# Nanobody design against a Pseudomonadaceae transcriptional regulator

The target was a transcriptional regulator from Pseudomonadaceae, possibly a single domain of it.

Target sequence: MEQSPIQKAVAVAGSQTALARALGCTPQNVQHMCATGSVPAKHVLKIEASTGVSRTELRPDLYPASSADHAQKIPLECQSEQTGNHAGRASSTGVAQ

Starting nanobody, numbered sequentially along the chain: QVQLQESGGGLVQAGGSLRLSCTASGRTGSIVTMGWFRQAPGKEREFVATVNWVSGRTDYADSVKGRFTISRDNAKNTVYLQMNSLKPEDTAVYYCAARLFTPYDLSNELSYWGQGTQVTVSS

Here is the predicted structure of the unmutated complex.
């Protein structure tokens, strides 16, 4: 029996109702998340903040797990930024799809 | 709703090592974060290290990075702080702290505290 990430979050909260209160949604919405395994994007960060279940587990499609170092550097390192000590980054954006 | 009990403190010479333990009892299923803070005489309590209980992710104060390691054993409801290369500046009372899930407070503030254990590093 694997425990899904949302089920881990419910276990930390103690009940679906308790988690729903933390999210500002109904217990039925939490029940739906548990039944489908689908966590709406708008709830992901709040679930992580309240329960410690990581965003990369909850929605790996939105928050891919890369090497831990890399994944945790939110800042724009690539923003090389326009000054860079100079500069450094000139490049355009990422990948053209 | 949890009780935290520290152990492992003591007197050690500079350059030495100690391992602190903190065991939680009570409503341990709701633990979100555990960690260590310390307070030297006459100073404010300062952050040392935390570990997220579910994910295992850790965070450290700059002053202890590379010397201290926090770890957890979920089966024993215990968090550890391995302190290596100790310096006289590490002398303090070390407090275990925990945050539990609450539906109304999303701050990352630790709300439960142990009684503290003294660590003294002699030169």
């Amino acid at each position: 029996m694997e425990q899904s990430p949302i089920q881990k979050a419910v276990a930390v909260a103690g009940s679906q109702t308790a988690l729903a209160r933390a999210l500002g949604c109904t217990p039925q919405n939490v029940q739906h998340m548990c039944a489908t395994g689908s966590v709406p994007a708008k709830h992901v960060l709040k679930i992580e903040a309240s329960t410690g279940v990581s965003r990369t587990e909850l929605r790996p499609d939105l928050y891919p797990a890369s090497s831990a170092d890399h994944a945790q550097k939110i800042p724009l390192e690539c923003q090389s930024e326009q000054t860079g000590n100079h500069a450094g980054r000139a490049s355009s954006t990422g990948v053209a799809q | 709703q949890v009780q935290l009990q520290e152990s492992g403190g003591g007197l050690v010479q500079a350059g030495g090592s100690l391992r602190l333990s903190c065991t939680a009892s009570g409503r341990t299923g709701s633990i979100v974060t555990m960690g260590w803070f310390r307070q030297a005489p006459g100073k404010e309590r300062e952050f040392v290290a935390t570990v997220n209980w579910v994910s295992g992710r850790t965070d450290y104060a700059d002053s202890v990075k590379g010397r201290f390691t926090i770890s957890r054993d979920n089966a024993k409801n215990t968090v550890y702080l391995q302190m290596n290369s100790l310096k006289p500046e590490d002398t303090a009372v070390y407090y275990c702290a925990a945050r539990l899930f609450t539906p109304y407070d999303l701050s990352n503030e630790l709300s439960y505290w142990g009684q503290g254990t003294q660590v003294t590093v002699s030169s």

All structures and effects on binding described here were computed, and none was measured in a laboratory.

## The CDR1 and CDR2 edge

After the swap V32->N in CDR1, predicted binding deteriorated sharply. In the starting design, which served as the reference, V32 rested against target T51, whereas the variant could not be placed reliably on the target. Asparagine is close to valine in size, but its amide needs hydrogen-bond partners, which this contact probably did not supply.

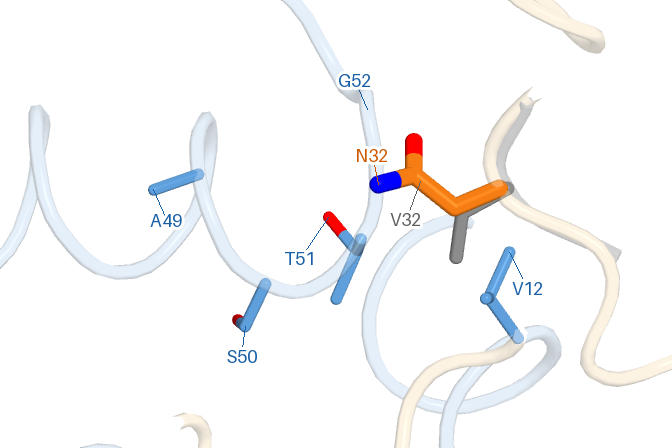
V32->N beside target V12, S50 and T51, with the old side chain gray, the new one orange and target residues blue. Dashes in these pictures mark polar contacts in a single prediction; only those that persist from model to model count as bonds in the text.

What G29->W produced in the model was essentially unaltered binding. The pose moved, but tryptophan only grazed target A11 and V12, as glycine had. A large ring gains little unless it is buried, and this CDR1 position seemed too peripheral for that. The reference stayed.

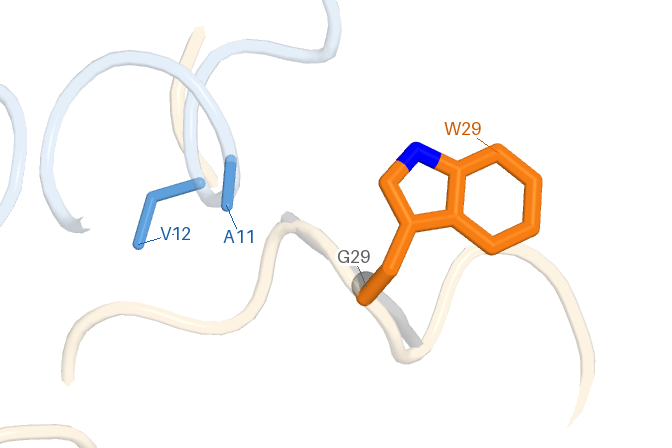
G29->W near target A11 and V12.

For T33->E with V54->G, the predicted outcome was a large loss of affinity. T33 in CDR1 had no lasting contact, while V54 in CDR2 lay against target V53. The variant had no dependable pose. Glycine removes a hydrophobic side chain and frees the backbone, a plausible cause, although the added charge could not be excluded.

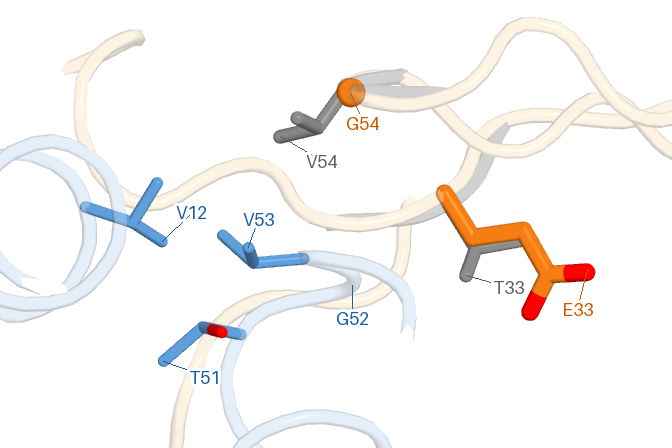
T33->E and V54->G, shown with target T51, G52 and V53.

The binder was next altered by V54->F alone, and its modelled grip loosened. The valine-to-valine contact with target V53 gave way to an uncertain binding mode. Phenylalanine is also hydrophobic, so the difficulty was probably its size or shape.

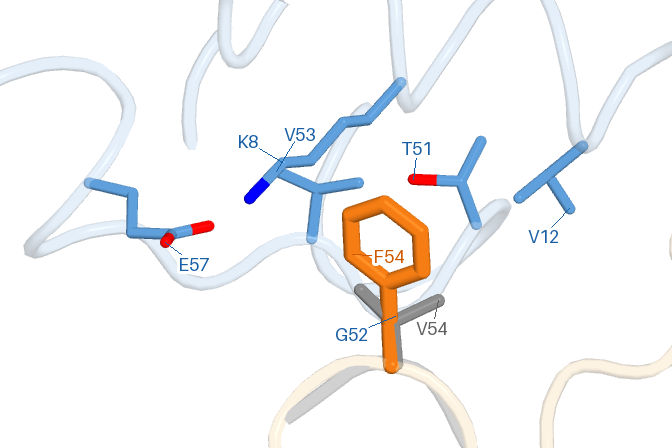
V54->F among target V12, T51, G52 and V53.

Adding S30->T and F101->D was expected to make binding much weaker. S30 in CDR1 had hydrogen-bonded to the backbone of target V12. F101 in CDR3 had nestled among target A13, A18, L19, A22, S50 and T51, a largely nonpolar helical surface. No convincing complex emerged. Burying a carboxylate in place of that ring would be costly, making it the likelier cause, though neither swap was tested alone.

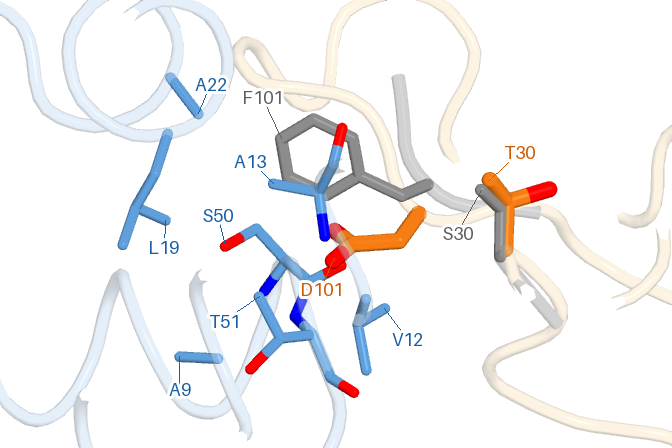
S30->T and F101->D, shown with target V12, A13, L19, A22 and T51.

## Along CDR3

With L110->F, the binder was predicted to bind better. Leucine had no consistent partner, and phenylalanine merely brushed target A87 in a shifted pose. So faint a contact did not explain the gain. This variant became the reference.

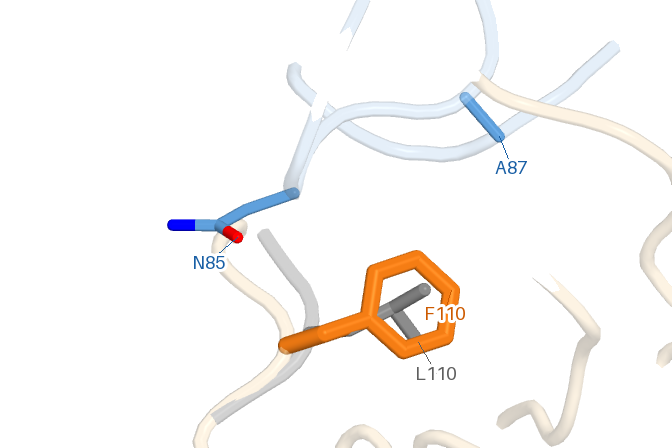
L110->F near target N85 and A87.

Computed binding after D105->G and S107->W improved. Glycine gave up the salt bridge from D105 to target K46. Where S107 had made no lasting contact, however, tryptophan lay against target A22, K46, A49 and S50, and the pose adjusted. An indole can cover both alanine methyl groups and the hydrocarbon stem of a lysine, which may have outweighed the lost ion pair. The credit belonged to the two swaps jointly, and both entered the reference.

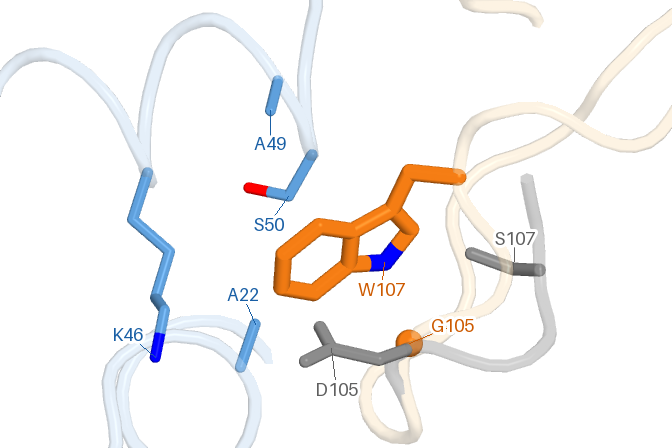
D105->G and S107->W, shown with target A22, K46, A49 and S50.

The swap S111->N produced no appreciable change in predicted binding. Neither polar side chain engaged the target steadily. The pose shifted and binder V32 picked up target S50, without evident benefit, so the reference kept serine.

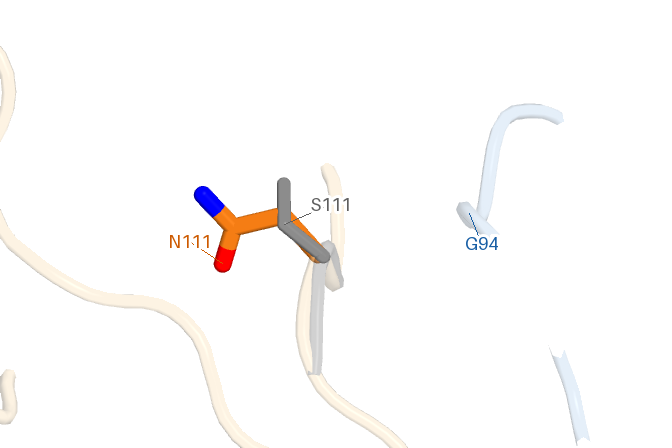
S111->N near target G94.

For P103->T with Y104->L, the prediction was a loss of affinity. Proline had leaned on target R21, and threonine reached both R21 and A18. Leucine lost tyrosine's glancing contact with R21, and in the altered pose binder S30 lost its hydrogen bond to target V12. Proline may have helped hold the loop in shape, but the tyrosine could equally have mattered. Both swaps were discarded.

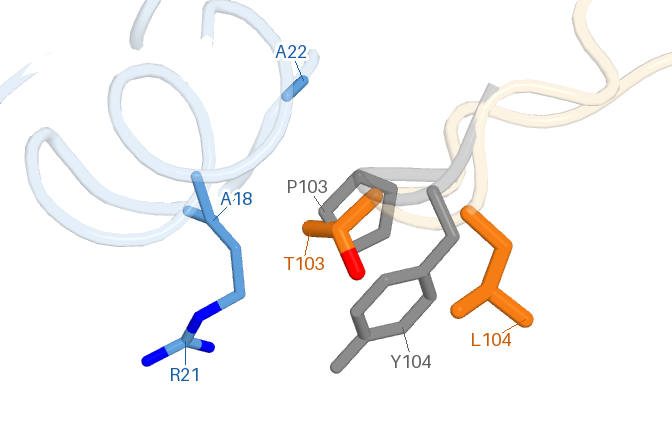
P103->T and Y104->L beside target A18, R21 and A22.

## CDR1 and CDR2 alongside CDR3

The swap G29->Y left the modelled grip about as it was. In a shifted pose, tyrosine skimmed target G14 as well as the A11 and V12 that glycine had grazed. Like tryptophan before it, the ring apparently found nowhere to settle, and the reference was retained.

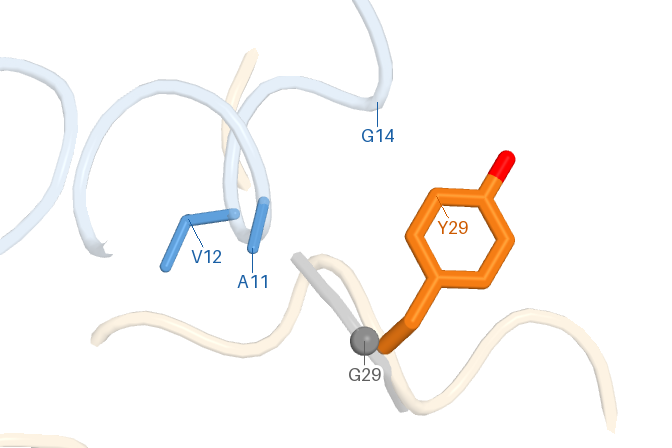
G29->Y near target A11, V12 and G14.

Adding T33->E and L106->P was expected to make binding tighter. Unlike the unengaged threonine, E33 formed a salt bridge with target K73. Position 106 had no steady contact before or after, so proline may have acted by constraining CDR3. In the new pose, binder D59 also met target K73, binder W113 met target P75, and binder V32 reached target S50. Binder S30 lost its hydrogen bond, and F101 its contact with target L19.

Pairing a carboxylate with the lysine was a reasonable source of the gain, although the swaps were not separated. The result also pointed to V54->G as the earlier liability alongside T33->E, with the caveat that the background had since changed. This variant became the reference.

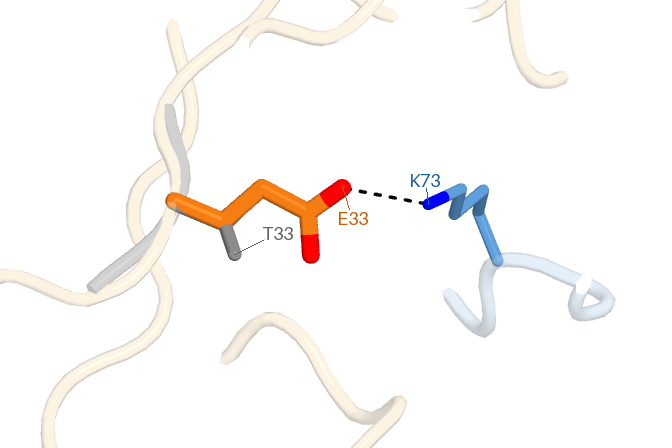
T33->E beside target K73.

With S30->P and Y104->L, the binder was predicted to bind far worse. The direct contacts hardly changed, as position 30 still grazed target V12 and position 104 target R21. Elsewhere, binder V54 traded target V53 for V12, binder V32 lost target S50, and F101 lost target V12, while binder N108 gained packing against target I74. Proline may have distorted CDR1, but Y104->L had now appeared in two weakened variants and was also suspect.

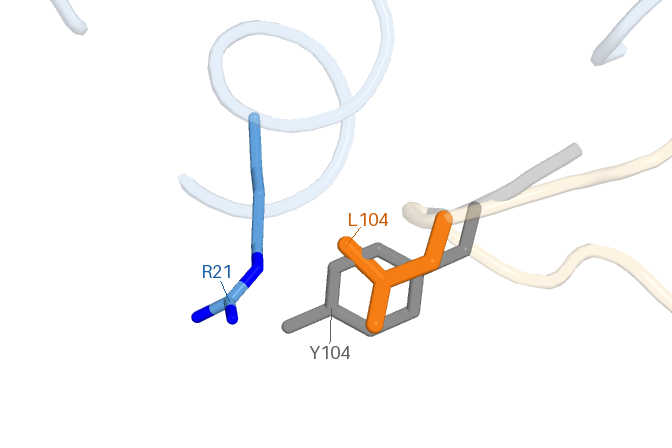
Y104->L beside target R21.

Predicted binding after S30->K and F101->I deteriorated steeply. S30 had only skirted target V12, whereas F101 had been surrounded by target V12, A13, A18, A22, S50 and T51. The variant found no reliable pose. Isoleucine is nonpolar but smaller and branched, and probably could not fill the space of a flat ring. As with F101->D, an accompanying swap at position 30 left the attribution uncertain.

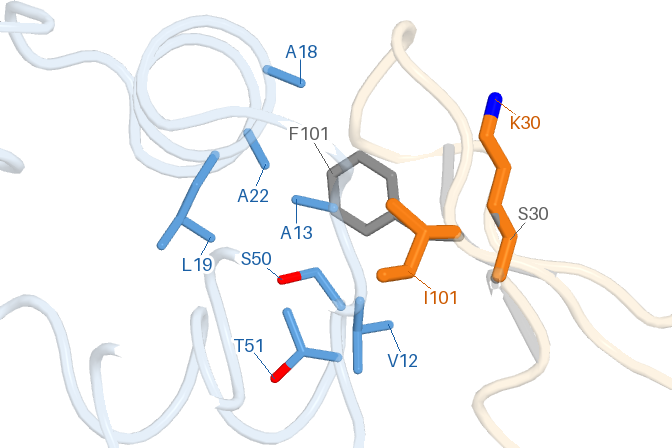
S30->K and F101->I, shown with target V12, A13, A18, A22 and T51.

What W107->S and N108->T produced in the model was much weaker binding. W107 had covered target A22, K46, A49 and S50. N108 had hydrogen-bonded to the backbone of target Q72 and paired its own backbone with target I74. Neither replacement kept a steady contact. As the pose moved, binder E33 lost its salt bridge and framework residues F37 and W113 left target P75, although F101 regained target L19. These neighboring CDR3 residues thus seemed to link the helical surface to the target loop around K73.

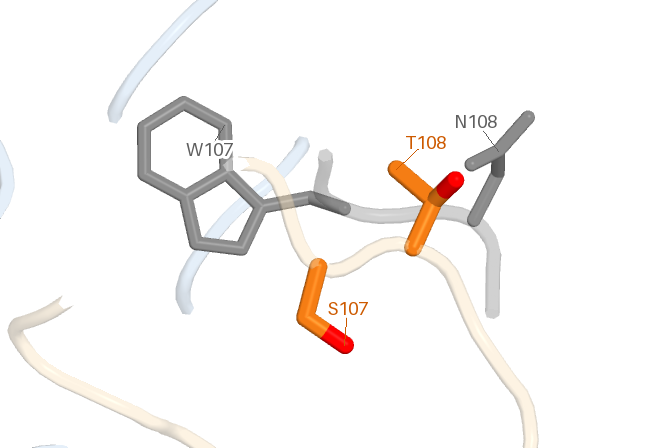
W107->S and N108->T, with no target residue close enough to be drawn.

For E33->R with F110->L, the predicted outcome was a loss of affinity. Arginine forfeited the salt bridge to target K73, a like charge, and only brushed target L76. In the reference, F110 by now lay against K73 and made backbone hydrogen bonds with target I74 and L76, none of which leucine maintained. Leucine has the same backbone groups, so the ring may have helped position them. The pose shifted, and binder V32, F37 and D59 lost contacts, which new ones from binder V54 and R99 did not appear to offset. Either swap could have contributed.

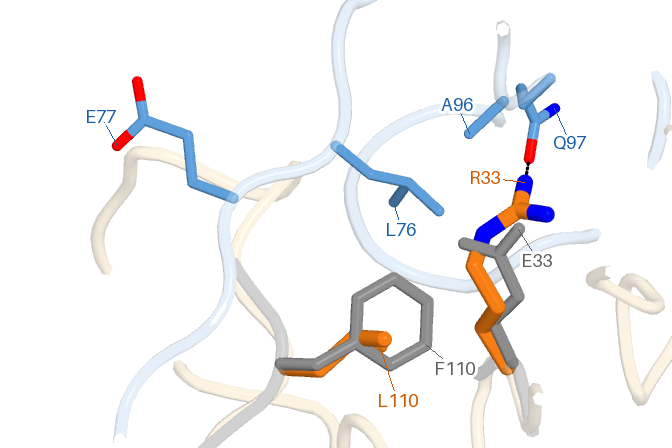
E33->R and F110->L, shown with target L76 and E77.

The binder was then altered by S55->T and W107->S, and its modelled grip loosened greatly. S55 in CDR2 had only lightly touched target G52 and S54, while W107 had covered the patch around target A49. No trustworthy pose remained. This second large loss involving W107->S, with a different companion swap, implicated the missing indole.

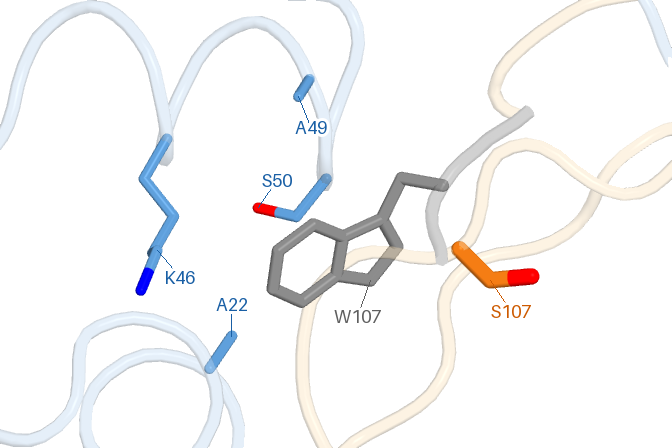
W107->S beside target A22, K46, A49 and S50.

## The assembled interface

The best design carried T33->E, D105->G, L106->P, S107->W and L110->F. It was predicted to bind far better than the starting nanobody, with moderate confidence in its interface.

Final sequence: QVQLQESGGGLVQAGGSLRLSCTASGRTGSIVEMGWFRQAPGKEREFVATVNWVSGRTDYADSVKGRFTISRDNAKNTVYLQMNSLKPEDTAVYYCAARLFTPYGPWNEFSYWGQGTQVTVSS

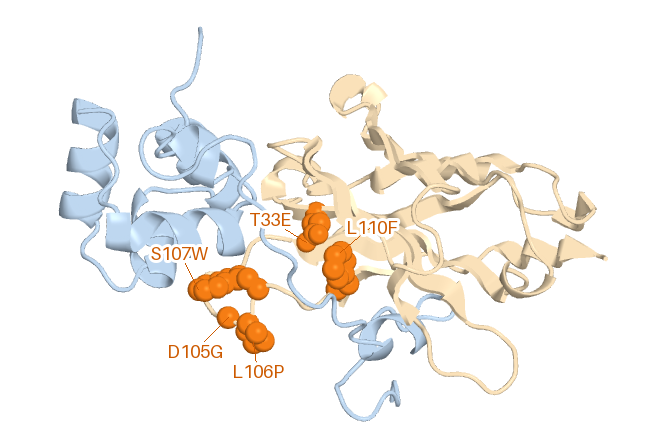
The final complex, with the target pale blue, the binder pale orange and side chains that differ from the start as orange spheres.

On the target's helices, the predictions favored two aromatic anchors from the binder: F101 among target V12, A13, A18, A22, S50 and T51, and W107 across target A22, K46, A49 and S50. Beside them, they favored compact hydrophobic side chains, with binder V32 against target S50 and T51 and binder V54 against target V53. Binder R99 added a hydrogen bond to the backbone of target A49.

Along the target stretch from Q72 to E77, they favored complementary charges and backbone pairing. Binder E33 and D59 formed salt bridges with target K73, and framework R45 formed one with target E77. Binder N108 and F110 paired with the target backbone, while framework F37 and W113 lay against target P75.

The predictions gave no reward for bulk at binder position 29 or asparagine at 111. They argued against asparagine at 32 and phenylalanine at 54. From paired swaps, and so less firmly, they also argued against glycine at 54, a positive charge at 33, leucine at 104, and giving up the aromatic ring at 101 or 107.